# Editing an antibody against a polymer-forming cytoskeletal protein

The surface covered by this antibody Fv was a stretch of β-strands and adjoining loops on a polymer-forming cytoskeletal protein from Spirochaetota. It mixed exposed aromatic rings and glycines with acidic and basic side chains.

Target sequence: MAKYKEKEPERDITVLGEKTRFEGFLKFSEELHIAGTFNGTIDALGALVIKKGASCSADYVTAASIVVDGQVSGDMTAGDRIEIRSGGSVRGNLTTSRLKIADGVSFEGQVEMIRPNADIDLFSSRPDMLKDQLRLNPDQ

Starting design: VH: QITLKESGPTLVKPTQTLTLTCTVSGFSLTLKSIHWIRQPPGKALEWLGVIHPIDLTRYNAAFMSRLTITKDNSKNQVVLTMNNMDPVDTATYYCARRKSPGYYFDYWGQGTLVTVSS VL: DIQMTQSPSSLSASVGDRVTITCKASQDINKYLAWYQQKPGKAPKLLIYDASTRATGVPDRFSGSGYGTDFTFTISSLQPEDIATYFCQQYYSFPLTFGQGTKLEIK

Predicted complex (target, then binder):
């Protein structure tokens, strides 16, 4: 007698393709990959991936995790982590618990680290030396 | 056509609460951050705070204890509430639209003068 | 808080003159400075951002320069319609802060 095997749920991945130009508000719970051009707002509960060659322009982007291989202009908040990989380019302020920036990445903006303290004052900005150090743009 | 317009009372007594409404047109509050900025007569502009598309707010620490910014996306309205008004709070109040990735403003309302006096 | 100090507070010049206004920050603000024009009774208008980049539709007689603490705004050839107050704004850190303004008049 064949035993019923329960299939593990596949993670839903939404993809905005390379030739897609989208302007609007995107809200989703699982995973979004942007391979094309996006202008607007992203409010994701899951993972966001900005693929190589993609361009994302937004006043505000939030997700659980954000990985940047392409270009982003705007502020990003990710509770778990933000990773800017080789070839990535970001201009804007980052708020996250974990930040990884690869060598040769172009980054310009402030970084605010989420701490496990409920009394954290977000207007109490870090000294500007951290912002200069986190500008890991190679000499041009 | 992108517009912002402030509305509300022009005269407020000391200790009262000020409520101003910014009505926007030509863009969505689900896509753009709105800031409140004021200018006391003869003085520099003062930044008060921001509400983002996802309803997160940030306030200038100097005003944070008495300042609240809220919005209704379907009505295209952003509301400033400022408690315990004082004559030093007399100013022209502006709402303005952020242009990212920086924090500068490509469109402003015309402003509304609020006078705080007995 | 970062203080922005403009110079001069008022200025009178003739049509065709080169006009220069300065803005000094109390600490290094990188390039994160904007310039605005505000005519009497009107909303402010963005002219320059990132110290030197003209906003869309702004005539090329308006320019900006500077980095760090010292910034300059220039009108290369003053026109009658340029009567206004001009002010700078830093966006390097919160709270956002503004210069006190420079009132420009045509003599």
């Amino acid at each position: 007698m064949a035993k019923y095997k329960e299939k593990e749920p596949e993670r839903d991945i939404t993809v905005l393709g390379e030739k897609t130009r989208f302007e609007g508000f995107l809200k989703f719970s699982e995973e979004l990959h942007i391979a094309g051009t996006f202008n607007g707002t992203i409010d994701a509960l899951g993972a966001l991936v900005i693929k190589k060659g993609a361009s994302c322009s937004a006043d505000y982007v939030t997700a659980a995790s954000i990985v940047v291989d392409g270009q982003v202009s705007g502020d990003m908040t990710a509770g778990d982590r933000i990773e800017i990989r080789s070839g990535g380019s970001v201009r804007g302020n980052l708020t996250t618990s974990r930040l990884k920036i690869a060598d040769g990445v172009s980054f310009e903006g402030q970084v605010e680290m989420i701490r496990p303290n409920a009394d954290i004052d977000l207007f109490s900005s870090r000294p500007d030396m951290l912002k200069d150090q986190l500008r890991l743009n190679p000499d041009q | 056509q992108i517009t912002l317009k402030e509305s509300g009372p022009t005269l407020v007594k000391p200790t009262q609460t000020l409520t101003l409404t910014c009505t926007v047109s030509g863009f969505s509050l689900t896509l753009k951050s709105i800031h409140w900025i004021r200018q006391p007569p003869g003085k520099a502009l003062e930044w008060l705070g921001v509400i983002h598309p996802i309803d997160l707010t940030r306030y200038n620490a100097a005003f944070m204890s008495r300042l609240t910014i809220t919005k209704d996306n379907s009505k295209n309205q952003v509301v400033l509430t400022m408690n315990n008004m004082d004559p030093v709070d007399t100013a022209t109040y502006y709402c303005a639209r952020r242009k990212s990735p920086g924090y500068y403003f490509d469109y402003w309302g015309q402003g509304t003068l609020v006078t705080v006096s007995s | 808080d970062i203080q922005m100090t403009q110079s001069p507070s008022s200025l009178s010049a003739s049509v065709g003159d080169r006009v220069t206004i300065t803005c000094k920050a109390s600490q290094d603000i990188n390039k994160y400075l904007a310039w605005y024009q505000q005519k009497p009774g009107k909303a402010p208008k963005l002219l320059i951002y990132d110290a030197s980049t003209r906003a869309t539709g702004v005539p090329d007689r308006f320019s900006g320069s500077g980095y760090g603490t010292d910034f300059t705004f220039t009108i290369s050839s003053l026109q009658p319609e340029d009567i206004a107050t001009y002010f700078c704004q830093q966006y390097y850190s919160f709270p956002l802060t503004f210069g006190q303004g420079t009132k420009l008049e045509i003599k």

Each effect described here rests on how a structure prediction rated the interface, so structures and outcomes alike were computed, not measured. Every variant was made from the best design so far, called the template. HC and LC mark the antibody's heavy and light chains, numbered sequentially along each chain and not by an antibody scheme.

## HC Ser100→Arg

This CDR-H3 variant scored far below the template. The serine had rested against target Asp59 and hydrogen-bonded to it. Arginine might seem a natural partner for an aspartate, but no reliable pose emerged, perhaps because the site could not accommodate so long a side chain.

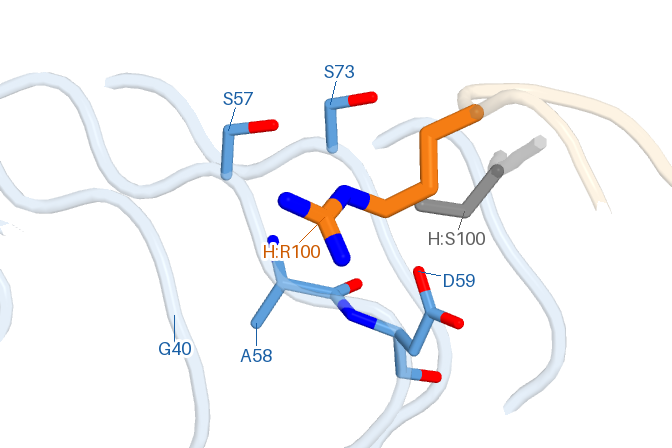
HC Ser100→Arg laid onto the template's pose near target Ala58 and Asp59, with the old side chain gray, the new one orange and target residues blue. These views use one predicted model apiece and draw its polar contacts as dashes; the discussion ignores those that don't recur across predictions.

## LC Tyr32→Ile

Predicted affinity was lower with isoleucine at this CDR-L1 position. The tyrosine had lain against target Glu108 and formed a hydrogen bond with it. Isoleucine has neither a hydroxyl nor a flat ring, which may explain the loss, although the variant's placement was uncertain.

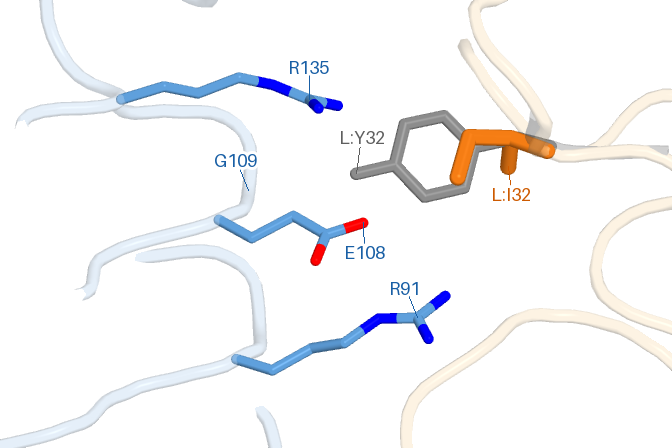
LC Tyr32→Ile overlaid on the template's pose, with target Arg91, Glu108 and Arg135.

## HC Leu31→Tyr

The calculation strongly disfavored tyrosine at this CDR-H1 site. Leucine had nestled against target Gly24, Phe25 and Gly40, where the glycines leave backbone exposed beside an aromatic ring. The variant could not be placed with confidence, suggesting that a larger, stiffer side chain fitted this patch poorly.

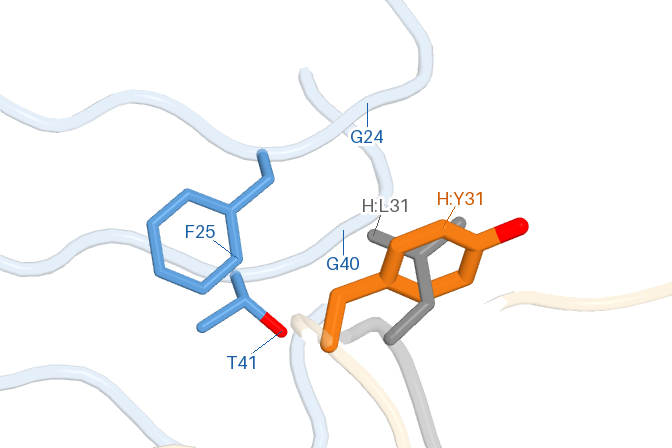
HC Leu31→Tyr on the template's pose, beside target Gly24, Phe25, Gly40 and Thr41.

## HC Tyr59→Ile

This CDR-H2 edit was predicted to be neutral. Neither side chain kept a steady contact with the target, so there was probably little to gain or lose. The pose shifted, but the starting design remained the template.

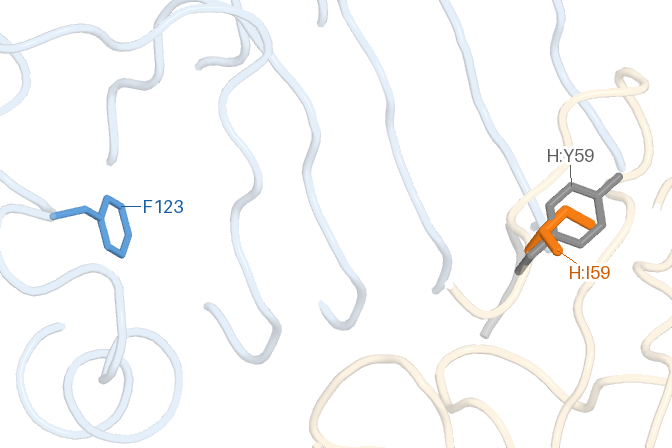
HC Tyr59→Ile, shown with target Phe123.

## HC Leu31→Asp

Aspartate at HC position 31 was predicted to be strongly deleterious. Leucine's fit against target Gly24, Phe25 and Gly40 gave way to an uncertain pose. Burying a carboxylate means stripping away its water, and this patch probably offered little in return.

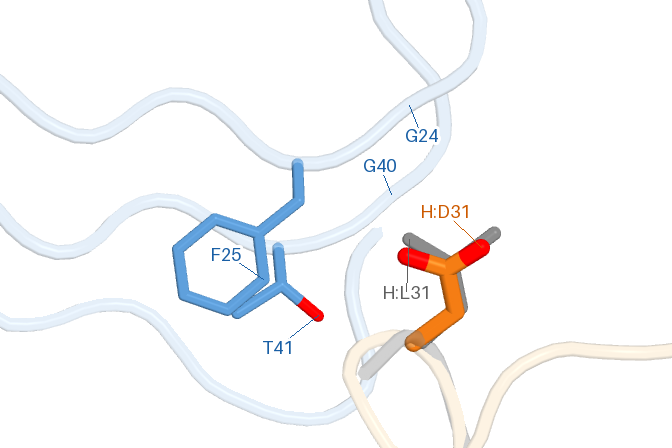
HC Leu31→Asp superimposed on the template's pose, with target Gly24, Phe25 and Gly40.

## HC Leu31→Asn

The asparagine variant scored far below the template and had no dependable pose. Asparagine is uncharged and roughly leucine's size, so charge and bulk alone could not explain the losses here. The patch around target Phe25 seemed to need a nonpolar partner.

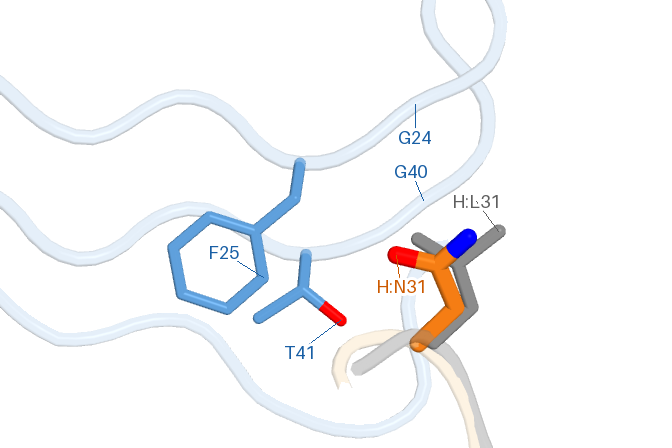
HC Leu31→Asn laid onto the template's pose near target Gly24, Phe25 and Gly40.

## LC Asp50→Gly

Predicted affinity fell sharply with glycine at this CDR-L2 position. The aspartate had formed a salt bridge with target Arg91, and without it the complex was poorly defined. Losing the arginine's acidic partner was a plausible cause, though glycine may also have loosened the loop.

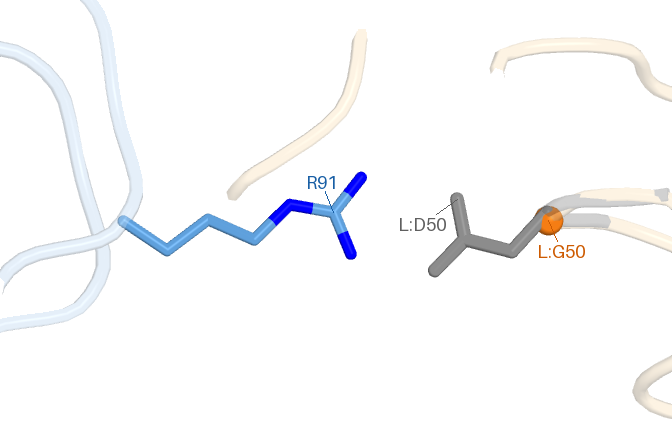
LC Asp50→Gly on the template's pose, with target Arg91.

## HC Leu31→Lys

Lysine in place of HC Leu31 was heavily disfavored by the calculation. No convincing arrangement replaced leucine's contacts with target Gly24, Phe25 and Gly40. Lysine has a hydrocarbon stem, but it is unbranched and ends in a charge. Together with tyrosine, aspartate and asparagine, it suggested that both shape and hydrophobicity mattered here.

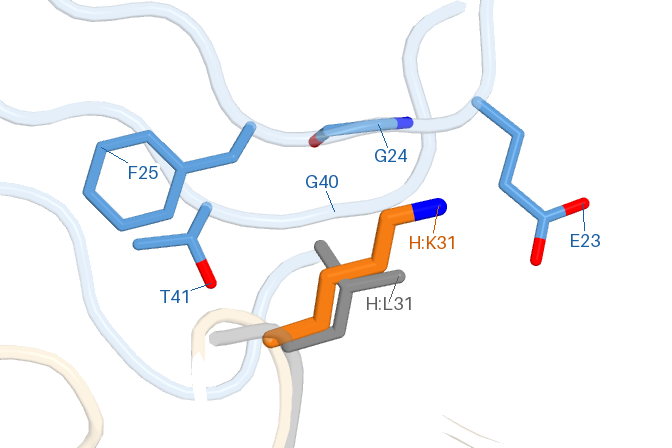
HC Leu31→Lys overlaid on the template's pose beside target Glu23, Gly24, Phe25 and Gly40.

## HC Arg58→Lys

This CDR-H2 variant scored above the starting design and became the template. Arginine had made a salt bridge with target Glu112, whereas lysine had no lasting target contact. The pose shifted, and HC Pro53 came to rest against target Asp59. Giving up the salt bridge may have let the antibody settle better elsewhere, though the contacts did not establish that.

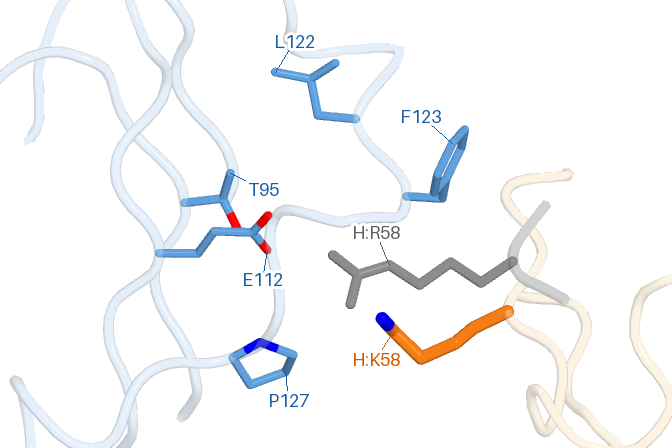
HC Arg58→Lys, shown with target Thr95, Glu112 and Phe123.

## LC Tyr92→Leu

Leucine at this CDR-L3 site left predicted affinity about the same, and the edit was not kept. Tyrosine had used its backbone to hydrogen-bond with target Gln110, while leucine leaned against that residue instead. One modest interaction apparently stood in for another.

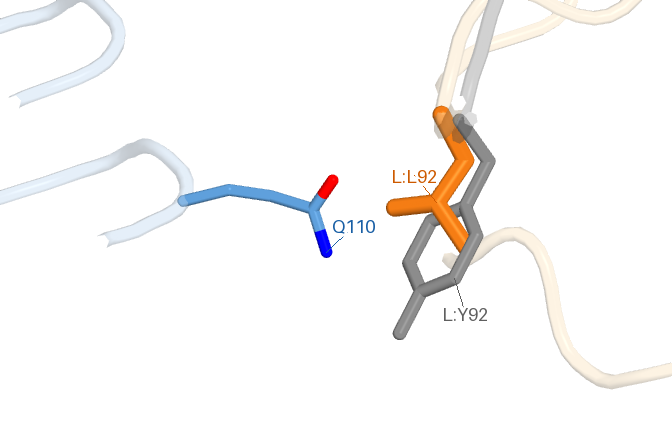
LC Tyr92→Leu beside target Gln110, with the template laid onto the variant's pose.

## HC Gly102→Asp

This CDR-H3 edit was predicted to be beneficial and joined HC Lys58 in the template. Glycine had only grazed target Arg91, but aspartate formed a salt bridge with it. LC Asp50 lost its own bridge as the pose shifted, so the arginine effectively changed partners.

Elsewhere, HC Arg98 gained a salt bridge with target Asp59, and HC Ser100 moved its hydrogen bond from that aspartate to the backbone of target Ala58. The backbone hydrogen bond to target Thr41 passed from HC Thr30 to HC Leu31. The gain may have reflected both the new charge pair and this wider adjustment.

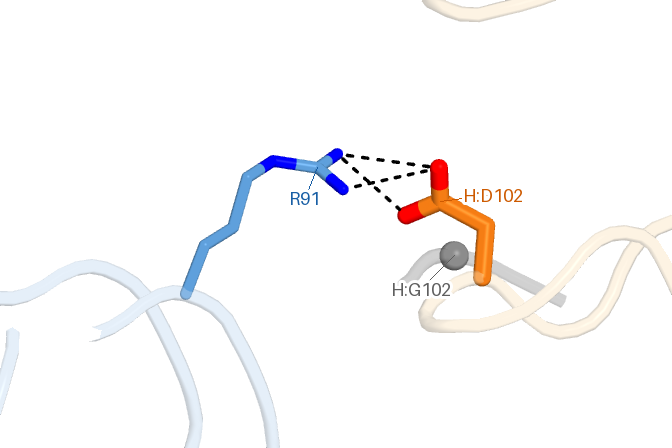
HC Gly102→Asp, shown with target Arg91.

## HC Ser100→Phe

With phenylalanine at HC position 100, predicted affinity was much lower. Serine had touched target Asp59 and hydrogen-bonded to the backbone of target Ala58. The ring spread across target Ala58, Asp59, Ser73 and Gly74 without that bond, and LC Tyr92 lost its backbone hydrogen bond to target Gln110. The extra bulk probably disturbed the antibody's seating despite the broader local contact.

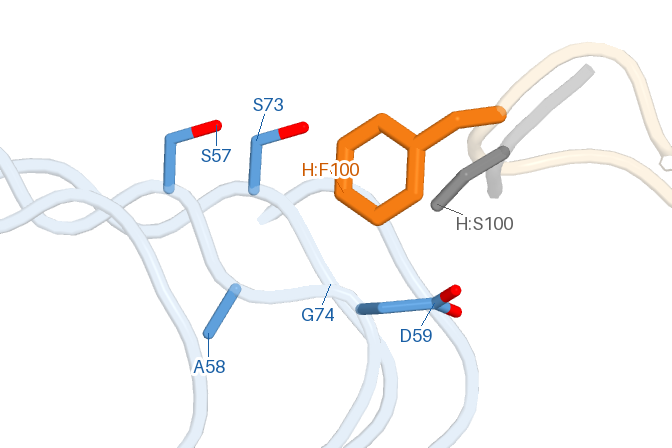
HC Ser100→Phe near target Ala58, Asp59, Ser73 and Gly74, with the template laid onto the variant's pose.

## HC Tyr103→Gln

Glutamine at this CDR-H3 position scored far below the template. Tyrosine had donated a hydrogen bond to target Asp75, and the variant yielded no trustworthy pose. Glutamine can also donate hydrogen bonds, but it likely lacked the reach and rigidity of the ring.

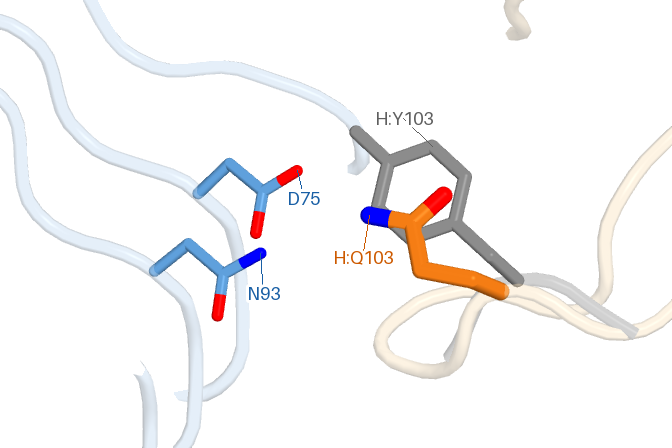
HC Tyr103→Gln on the template's pose, with target Asp75 and Asn93.

## HC Pro101→Gln

The calculation strongly disfavored this CDR-H3 edit. Proline had sat against target Gly74 and Arg91, while the glutamine variant's placement was unresolved. Because proline also restricts the backbone, replacing it may have cost both a snug contact and the loop shape that positioned its neighbors.

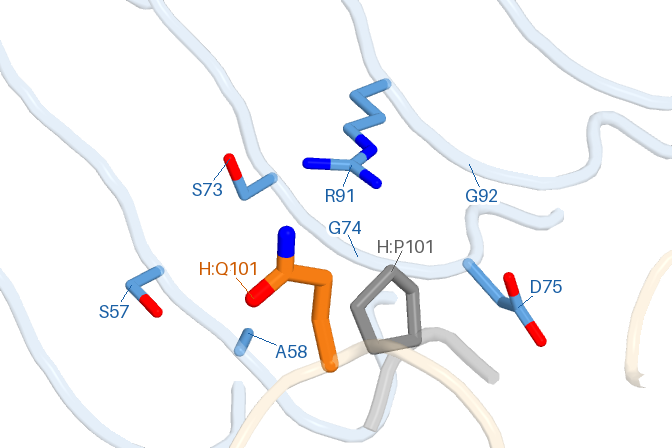
HC Pro101→Gln, shown with target Gly74, Asp75 and Arg91.

## HC Ser33→Tyr

Tyrosine at this CDR-H1 site was predicted to be highly deleterious. In the template, serine hydrogen-bonded to target Asp59 through both its backbone and its side chain. Such a close approach probably left no room for a ring, though the variant's pose was too uncertain to show a clash.

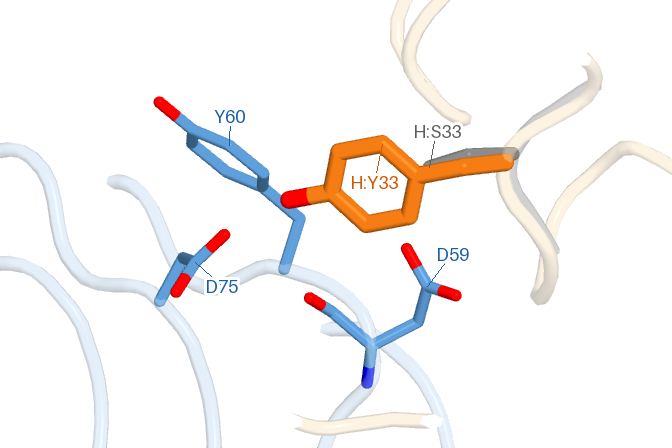
HC Ser33→Tyr superimposed on the template's pose near target Asp59, Tyr60 and Asp75.

## HC Ser100→Ile

The isoleucine variant scored about level with the template, so serine stayed. Isoleucine gave up the hydrogen bond to the backbone of target Ala58 but fitted against target Ala58 and Asp59. That bond therefore seemed replaceable, making size a likelier explanation for the arginine and phenylalanine results.

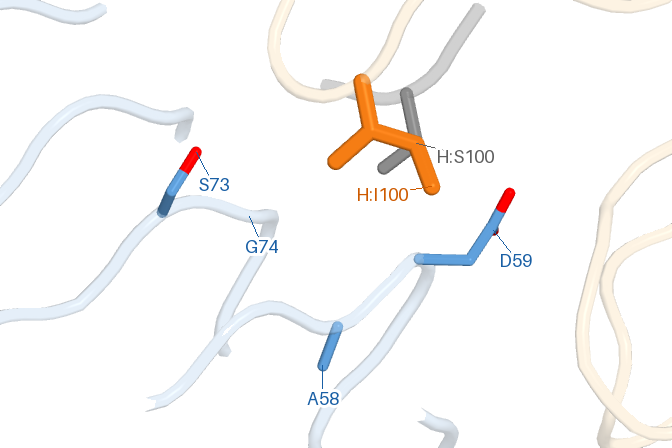
HC Ser100→Ile beside target Ala58, Asp59, Ser73 and Gly74.

## HC His52→Asn

Predicted affinity was higher with asparagine at this CDR-H2 position, and the edit was carried forward. Like histidine, asparagine lay against target Tyr60. Nearby, HC Ile54 gained contact with target Phe25, the backbone hydrogen bond to target Thr41 returned from HC Leu31 to HC Thr30, and HC Ser100 no longer rested on target Asp59. The smaller side chain may have eased the loop's fit against the aromatic surface, but no single contact clearly explained the gain.

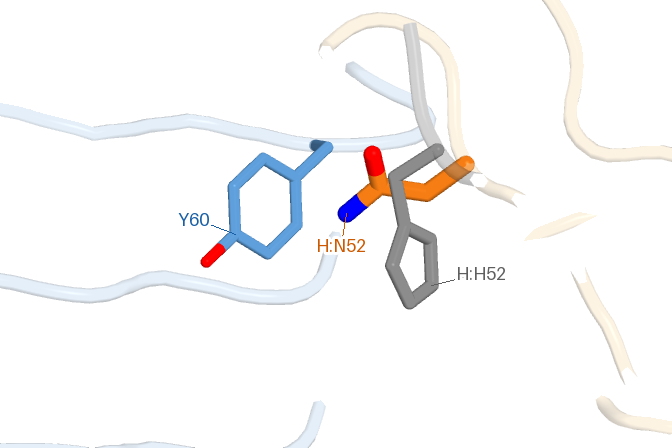
HC His52→Asn, shown with target Tyr60.

## HC Arg58→Lys + HC Gly102→Asp + HC His52→Asn

The best design overall combined these three edits. It scored far above the starting design, and its interface was predicted with confidence.

Final design: VH: QITLKESGPTLVKPTQTLTLTCTVSGFSLTLKSIHWIRQPPGKALEWLGVINPIDLTKYNAAFMSRLTITKDNSKNQVVLTMNNMDPVDTATYYCARRKSPDYYFDYWGQGTLVTVSS VL: DIQMTQSPSSLSASVGDRVTITCKASQDINKYLAWYQQKPGKAPKLLIYDASTRATGVPDRFSGSGYGTDFTFTISSLQPEDIATYFCQQYYSFPLTFGQGTKLEIK

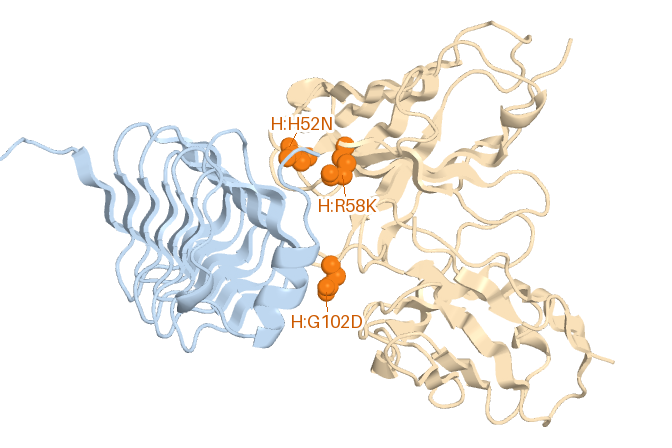
The whole final complex, with the target pale blue, the antibody pale orange and side chains that differ from the start as orange spheres.

## What this target wants from a binder

On the aromatic part of the surface, the predictions favored closely fitting, mostly nonpolar side chains. HC Leu31 covered target Gly24, Phe25 and Gly40, and every polar, charged or aromatic replacement tried was strongly disfavored. HC Ile54 and HC Leu56 met target Tyr60, where asparagine was preferred to histidine at HC position 52.

Around target Asp59 and Asp75, the predictions favored well-placed hydrogen-bond donors: a small serine at HC position 33 and a tyrosine at HC position 103. HC Arg98 supplied the modelled countercharge but was never edited. The calculation also preferred proline at HC position 101 and accepted serine or isoleucine at HC position 100, while disfavoring arginine and phenylalanine there.

Target Arg91 appeared to need an acidic partner, first LC Asp50 and later HC Asp102, and target Glu108 was better served by LC Tyr32 than by isoleucine. The salt bridge to target Glu112 was dispensable, with lysine favored at HC position 58, while HC position 59 and LC position 92 each tolerated an aliphatic replacement. Overall, the predictions favored pairing target Arg91 with a carboxylate, keeping leucine against target Phe25 and avoiding added long or aromatic side chains beside target Asp59.